# A minibinder against an HTH asnC-type domain-containing protein

A methionine sits amid the helical part of this site, flanked by leucines and asparagines, with a β-strand nearby. The target is an HTH asnC-type domain-containing protein, and the binder has 93 residues. All structures and binding effects described here came from computer prediction, not laboratory measurement.

Target sequence: MEKIDSLDRQILEIISQNARIPFKDVAAECGVSRAAIHQRVQRLIDLGVIIGSGYHVNPKSLGYRTCTYVGIKLEKGSMYKAVVNELKKIPEIVECHFTTGAYTMLTKVYSRDNEHLMDILNSRIQEIPGVTATETMISLEQSIKKEIPIQTGK

Starting binder: GREEIRAMLRELDDPGEKLLFLLDLQQYLLERFEGIAATVRSTPDEPSFTVRLRPDELDSEEARRLRRDIPRAIREYIRSFRERYEERKRRRQ

Co-folded model of the target and the binder:
Amino acid sequence: MEKIDSLDRQILEIISQNARIPFKDVAAECGVSRAAIHQRVQRLIDLGVIIGSGYHVNPKSLGYRTCTYVGIKLEKGSMYKAVVNELKKIPEIVECHFTTGAYTMLTKVYSRDNEHLMDILNSRIQEIPGVTATETMISLEQSIKKEIPIQTGK
Amino acid sequence: GREEIRAMLRELDDPGEKLLFLLDLQQYLLERFEGIAATVRSTPDEPSFTVRLRPDELDSEEARRLRRDIPRAIREYIRSFRERYEERKRRRQ
Repeated sequence: MEKIDSLDRQILEIISQNARIPFKDVAAECGVSRAAIHQRVQRLIDLGVIIGSGYHVNPKSLGYRTCTYVGIKLEKGSMYKAVVNELKKIPEIVECHFTTGAYTMLTKVYSRDNEHLMDILNSRIQEIPGVTATETMISLEQSIKKEIPIQTGK
Repeated sequence: GREEIRAMLRELDDPGEKLLFLLDLQQYLLERFEGIAATVRSTPDEPSFTVRLRPDELDSEEARRLRRDIPRAIREYIRSFRERYEERKRRRQ
């Protein structure tokens, strides 16, 4: 991981709270020029420290009332990349992790209801070559969702 | 409860219906009971359902209540589901 200095951390702390903040305001708060902010943000993007920005949308407002975690077992672990490429085609799968536990993969799936989820499981996921089983757990409540803190070295 | 779940799965003739039955059962139980874990497993052959008590979250009286009440709730759910399934089956004919 590339070294991130104190100014970089200050910038990240500000823009992680509001990605739409004008760079002139970031510059004023950090005590540097707007050009310096622009250069540092671009560098942080190029290094992969900043991976994106955008509005976050509440899935329930779009009719996705069900959130589930689906563990996927594969015939062989080496099939992981091919299976991930097929899973990417399923827009309801919003996270996919290659894991070391009882499942080869752990996914987070949004669906409108159990009938929609059944269709995703039965007609999409289970039809992927290499998938031997799925296990479904319902997320009854997301009690904590937050970003990892940027401020370190206090 | 396990025997009744297996019997209902045998009555369903479509893999999607079997899976939907178990997903709805999972949700039904988790909405009504605390201190349990429930999962639906699906394979090419036959889907299955697991419900377990979480013993480190329950005292012995809570565990006894759940051992009595969960099988009863499963039977009530299956009765209701079977009625809805037979109604859908008649309308499709």

The binder's second helix lay across the target's Asn114, Met118 and Leu121, while its first strand paired with the target's Thr134 and Thr136. Each design was made from, and compared with, the best so far, called the reference. All mutations were in the binder.

## The helical face

The first design was p.Leu23Met/p.Ala38Glu. Leu23 packed against the target's Asn114, Leu117, Met118, Leu121 and Thr136, and its backbone hydrogen-bonded to Asn114; Ala38, in the first strand, had no consistent contact. The predicted consequence was greatly weakened binding. No reliable bound arrangement emerged. Flexible methionine may have fitted less well than branched leucine, but the new glutamate could also have been responsible.

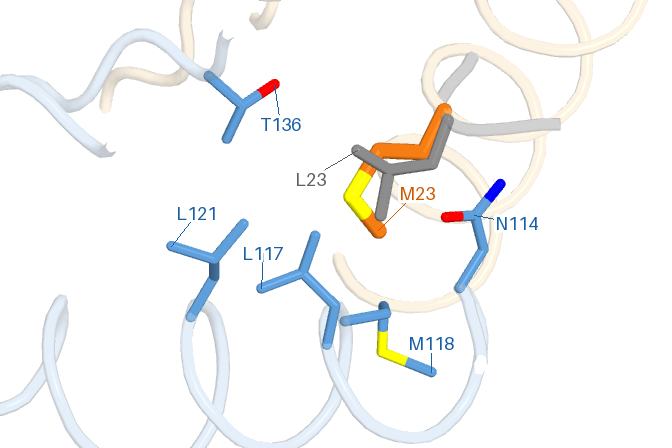
p.Leu23Met near the target's Asn114, Leu117, Met118 and Leu121, with the old side chain gray, the new one orange and target residues blue. These views use one predicted model apiece and draw its polar contacts as dashes; a bond that most other predictions lack is treated as absent in the text.

In p.Leu19Tyr/p.Ala38Gln, the same alanine changed along with Leu19, a helix residue resting on the target's Met118 and Leu121. The outcome was a large loss of predicted binding. The binder could not be placed with confidence, leaving it only an inference that a bulky ring suited this greasy patch poorly.

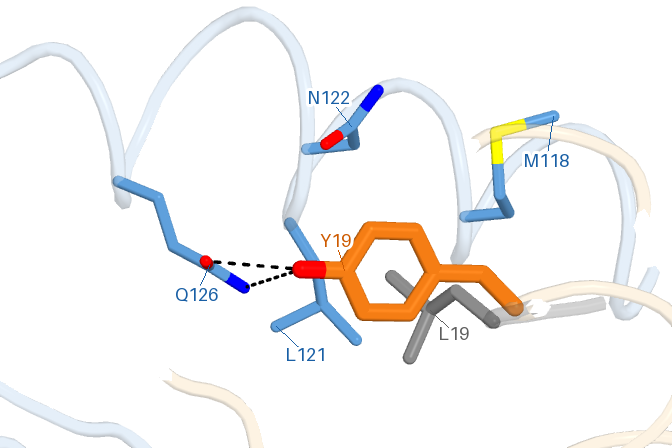
p.Leu19Tyr with the target's Met118, Leu121 and Asn122.

The design p.Gly16Trp/p.Ala38Tyr put aromatic rings at position 38 and at Gly16, which grazed the target's Met118 and Asn122 from the helix. This variant lost much of its predicted affinity. Its placement was also uncertain. Tryptophan may have lacked room where glycine had sat, although the tyrosine's effect could not be separated.

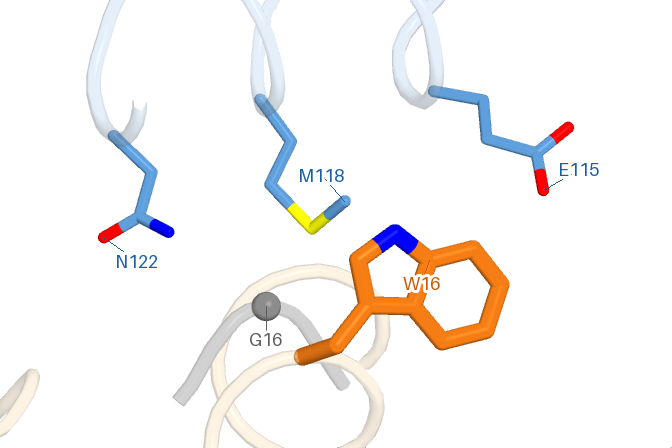
p.Gly16Trp with the target's Glu115, Met118 and Asn122.

## Where helix and strand meet

Next came p.Gln27Arg/p.Arg41Trp. The helix residue Gln27 hydrogen-bonded to the target's Asn114, and the strand residue Arg41 lay near the target's Lys73, another positive charge. Compared with the reference, the pair produced roughly equivalent predicted binding. Arg27 traded the hydrogen bond for packing on the target's Ile138, while Trp41 lay against the target's Lys73, Tyr103, Ala133 and Glu135. Relief of charge repulsion may have offset the lost bond. The starting design remained the reference.

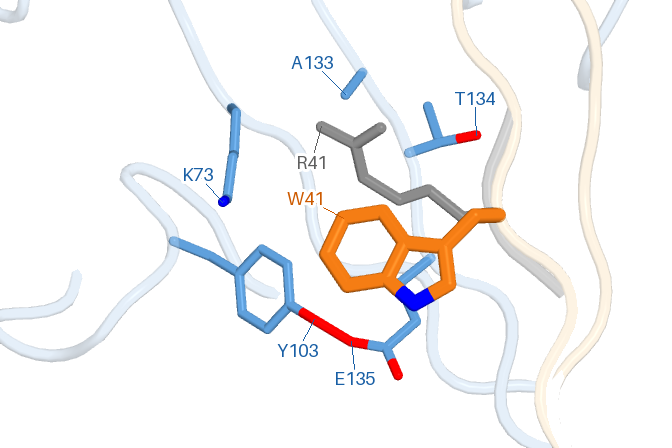
p.Arg41Trp with the target's Lys73, Tyr103, Ala133 and Glu135.

The single mutation p.Gln26Met replaced a helix residue that hydrogen-bonded to the backbone of the target's Thr136 and packed on Ile138. The modelled consequence was strengthened binding, and this became the reference. Met26 kept only the Ile138 contact. The binder's Leu23 also lost contact with the target's Thr136, and its Ser42 lost a hydrogen bond to the target's Gln126. A nonpolar neighbour probably suited Ile138 better than an amide, which is costly to strip of water.

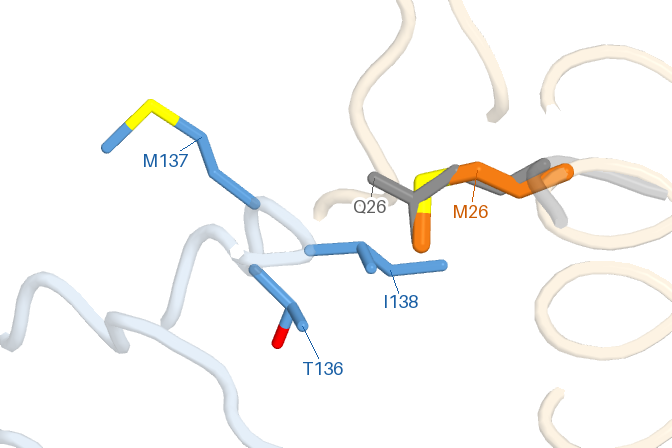
p.Gln26Met with the target's Thr136, Met137 and Ile138.

In p.Asp24Asn/p.Ser42Asn, the helix residue Asp24 had been hydrogen-bonded to the target's Asn114, and the strand residue Ser42 paired backbone to backbone with the target's Thr134. The outcome was a predicted gain in binding, so both mutations were carried forward. The asparagines preserved those bonds, and Asn42 also reached the target's Gln126. That reach may have helped, as may removing a negative charge near the target's Glu115; neither mutation was tested alone.

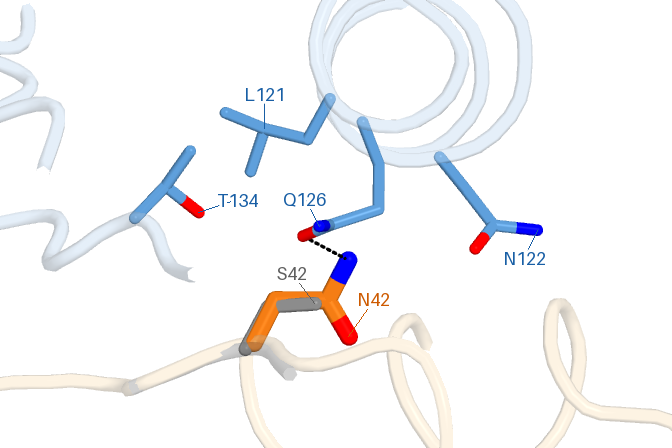
p.Ser42Asn with the target's Gln126 and Thr134.

## The helix leucines

The design p.Leu23Phe/p.Leu30Lys altered the leucine lying on the target's Asn114, Leu117, Met118 and Leu121, and another that touched the target's Ile138. The variant was predicted to lose affinity sharply. Phe23 kept its neighbours and added the target's Thr136, while Lys30 moved to the target's Leu140. The binder's Thr39 gained the target's Met137, but its Leu19 and Leu20 lost the target's Leu121 and Met118, respectively. The ring may have disturbed the surrounding packing, or lysine may have been a poor substitute beside Ile138.

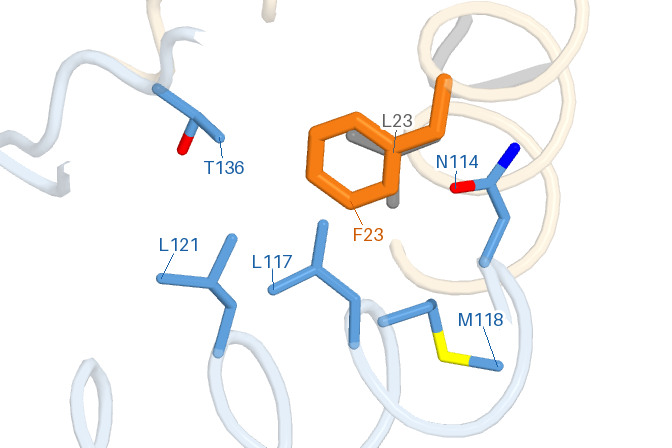
p.Leu23Phe with the target's Leu117, Met118, Leu121 and Thr136.

For p.Leu19Phe/p.Ala38Leu, Leu19 now rested on the target's Met118, Leu121 and Asn122, and Ala38 brushed the target's Thr136 and Met137. Against the reference, the mutations produced far looser modelled binding. No trustworthy complex was obtained. Both new side chains were hydrophobic but larger, so crowding at either position was plausible.

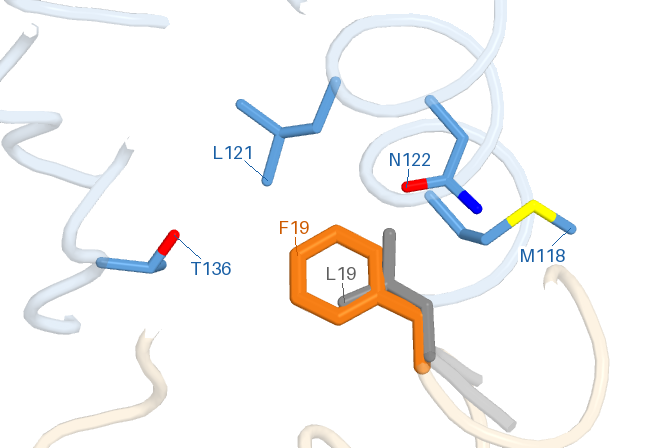
p.Leu19Phe with the target's Met118, Leu121 and Asn122.

## The strand and its adjoining loop

The design p.Val40Tyr/p.Pro44Leu changed Val40, whose backbone paired with the target's Thr136, and Pro44, a loop residue lightly touching the target's Gln126 and Thr132. The computed consequence was severely weakened binding. The binder found no convincing position. Losing valine's compact shape or proline's rigidity might have unsettled the strand.

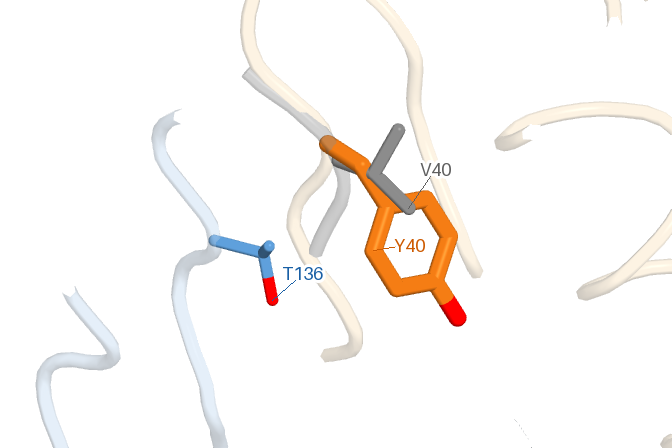
p.Val40Tyr with the target's Thr136.

The mutation p.Val40Asn changed that same strand valine alone. The outcome was a large predicted loss of binding. Asn40 still paired with the target's Thr136, but the binder's Leu20 left the target's Met118, and its Asn42 no longer bonded to the target's Gln126. Valine is β-branched and favors strands, so it probably supported the interface's geometry in a way that neither asparagine nor tyrosine could.

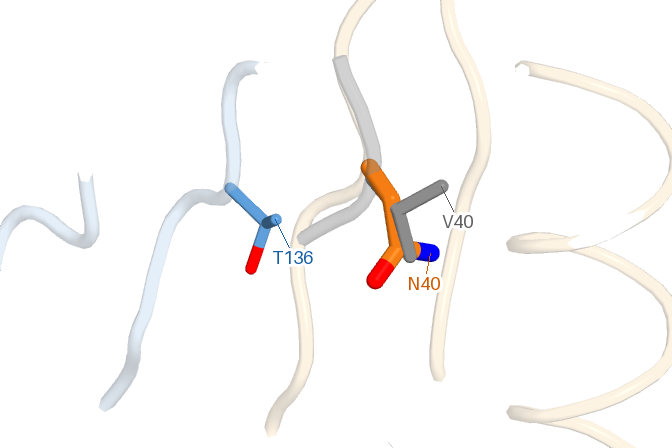
p.Val40Asn with the target's Thr136.

In p.Leu23Thr/p.Thr43Asn, the leucine contacting the target's Asn114, Leu117, Met118 and Leu121 changed together with Thr43, a loop residue skimming the target's Gln126, Thr132 and Ala133. This variant lost a great deal of predicted affinity. Its binding mode was unresolved. Methionine, phenylalanine and threonine had now all fared badly at position 23, suggesting a need for leucine's particular shape, though each came with another mutation.

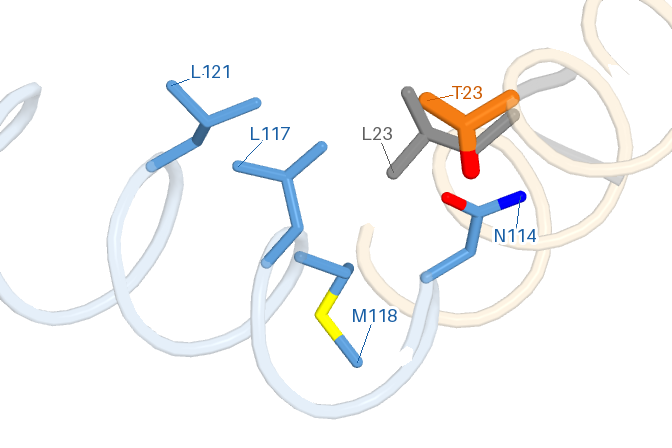
p.Leu23Thr with the target's Asn114, Leu117, Met118 and Leu121.

The design p.Pro15Asp/p.Asn42Ala replaced a helix proline just touching the target's Asn122, and the asparagine bonded to the target's Gln126 and Thr134. Relative to the reference, it produced looser predicted binding. Asp15 remained marginal, while Ala42 kept the backbone pairing but lost Gln126. This fitted a useful role for a polar side chain at 42, although the proline's replacement may have contributed.

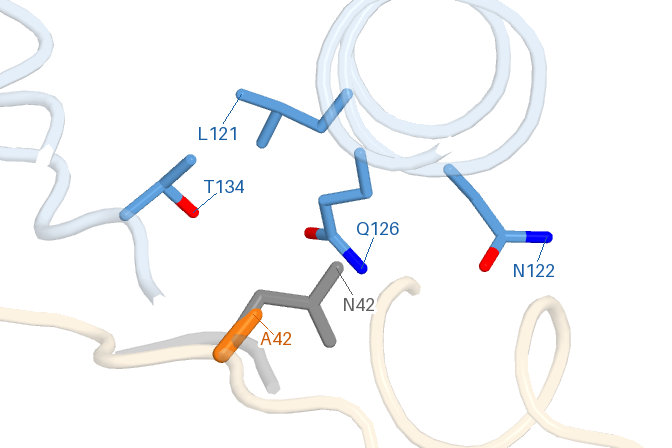
p.Asn42Ala with the target's Gln126 and Thr134.

## The helix and the scaffold behind it

The neighbouring mutations p.Leu19Phe/p.Leu20Lys replaced Leu19, on the target's Met118, Leu121 and Asn122, and Leu20, on the target's Asn114, Glu115 and Met118. The expected consequence was much weaker binding. No dependable complex was modelled. Lysine might have been attracted to Glu115, but replacing both leucines probably spoiled the close nonpolar fit around Met118.

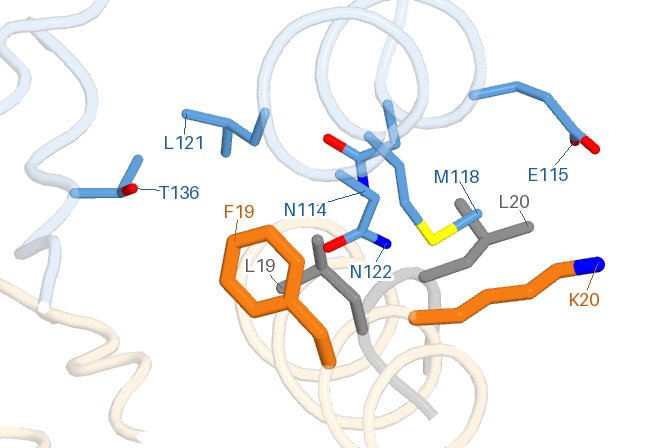
p.Leu19Phe/p.Leu20Lys with the target's Asn114, Glu115, Met118 and Leu121.

The design p.Phe49Leu/p.Tyr77Glu altered the binder's second strand and third helix, where neither residue made lasting contact with the target. The outcome was a gain in predicted binding, making this the reference. The new residues also made no steady contact, though the binder's Thr39 now packed on the target's Met137. The contacts did little to explain the gain; a subtle adjustment of the fold was one possibility.

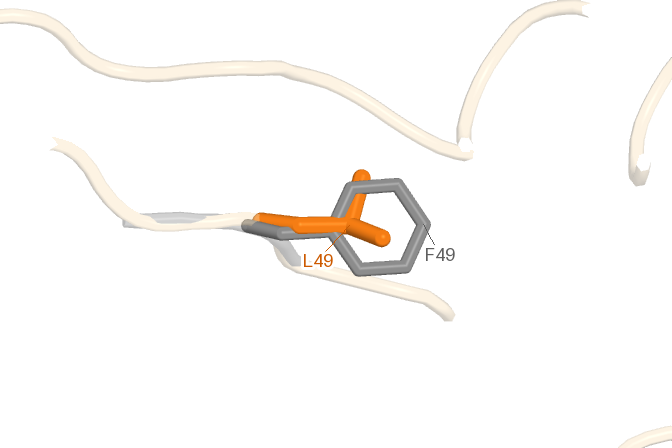
p.Phe49Leu, with no target residue close enough to be drawn.

In p.Pro15His/p.Leu19Tyr, the proline grazing the target's Asn122 changed along with the leucine on the target's Met118, Leu121 and Asn122. The variant's predicted affinity fell steeply. His15 stayed peripheral, while Tyr19 kept leucine's partners and hydrogen-bonded to the target's Thr136. The binder's Leu23 regained a backbone bond to the target's Asn114 but lost contact with Leu121. The ring may have displaced that packing, consistent with the poor showing of every design with an aromatic at 19, though none isolated it.

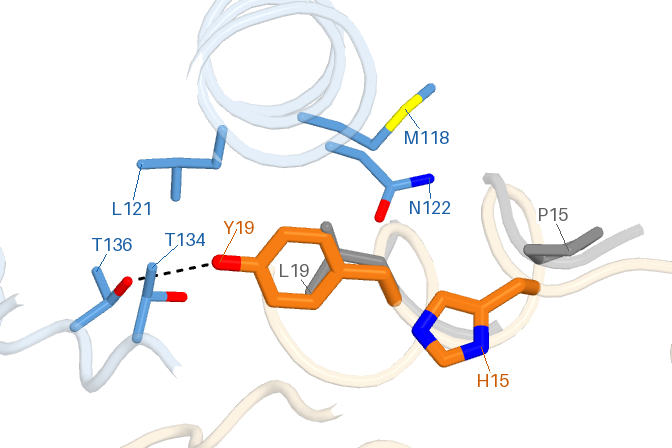
p.Pro15His/p.Leu19Tyr with the target's Met118, Leu121, Asn122 and Thr136.

## What the target wants

The best design carried p.Asp24Asn/p.Gln26Met/p.Ser42Asn/p.Phe49Leu/p.Tyr77Glu. It had a confidently modelled interface and was predicted to bind far better than the start.

Final binder: GREEIRAMLRELDDPGEKLLFLLNLMQYLLERFEGIAATVRNTPDEPSLTVRLRPDELDSEEARRLRRDIPRAIREEIRSFRERYEERKRRRQ

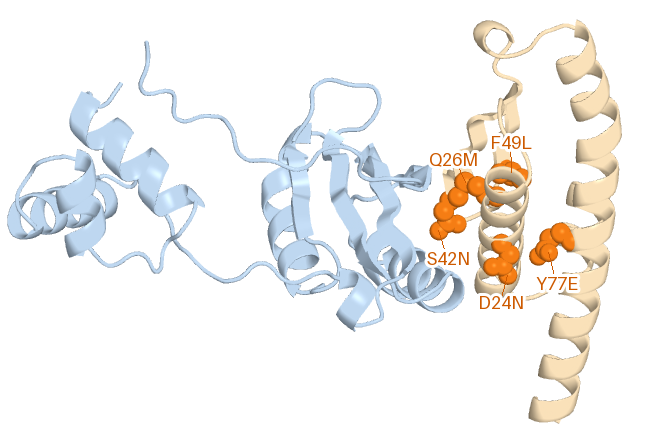
The whole final complex, with the target pale blue, the binder pale orange and side chains that differ from the start as orange spheres.

On the binder's helix, the predictions favored leucines at 19, 20 and 23 around the target's Met118 and Leu121. They favored nonpolar Met26 and Leu30 against the target's Ile138, and the neutral amides Asn24 and Gln27 hydrogen-bonding to the target's Asn114. Among the helix positions, only 26 was tested alone.

On the strand, they favored Val40 and Asn42 pairing with the target's Thr136 and Thr134, supported by the binder's Thr39 against the target's Glu135 and Met137. Asn42's bond to the target's Gln126 was absent from the final model, so it may be dispensable. Position 41 appeared to accept arginine or tryptophan.

The predictions argued against a polar or bulky replacement for Val40 and, less cleanly, against aromatic rings at 16, 19 and 23, lysine at 20 or 30, and larger residues at 38. Overall, they favored snug aliphatic packing beside a well-supported strand pairing over added bulk.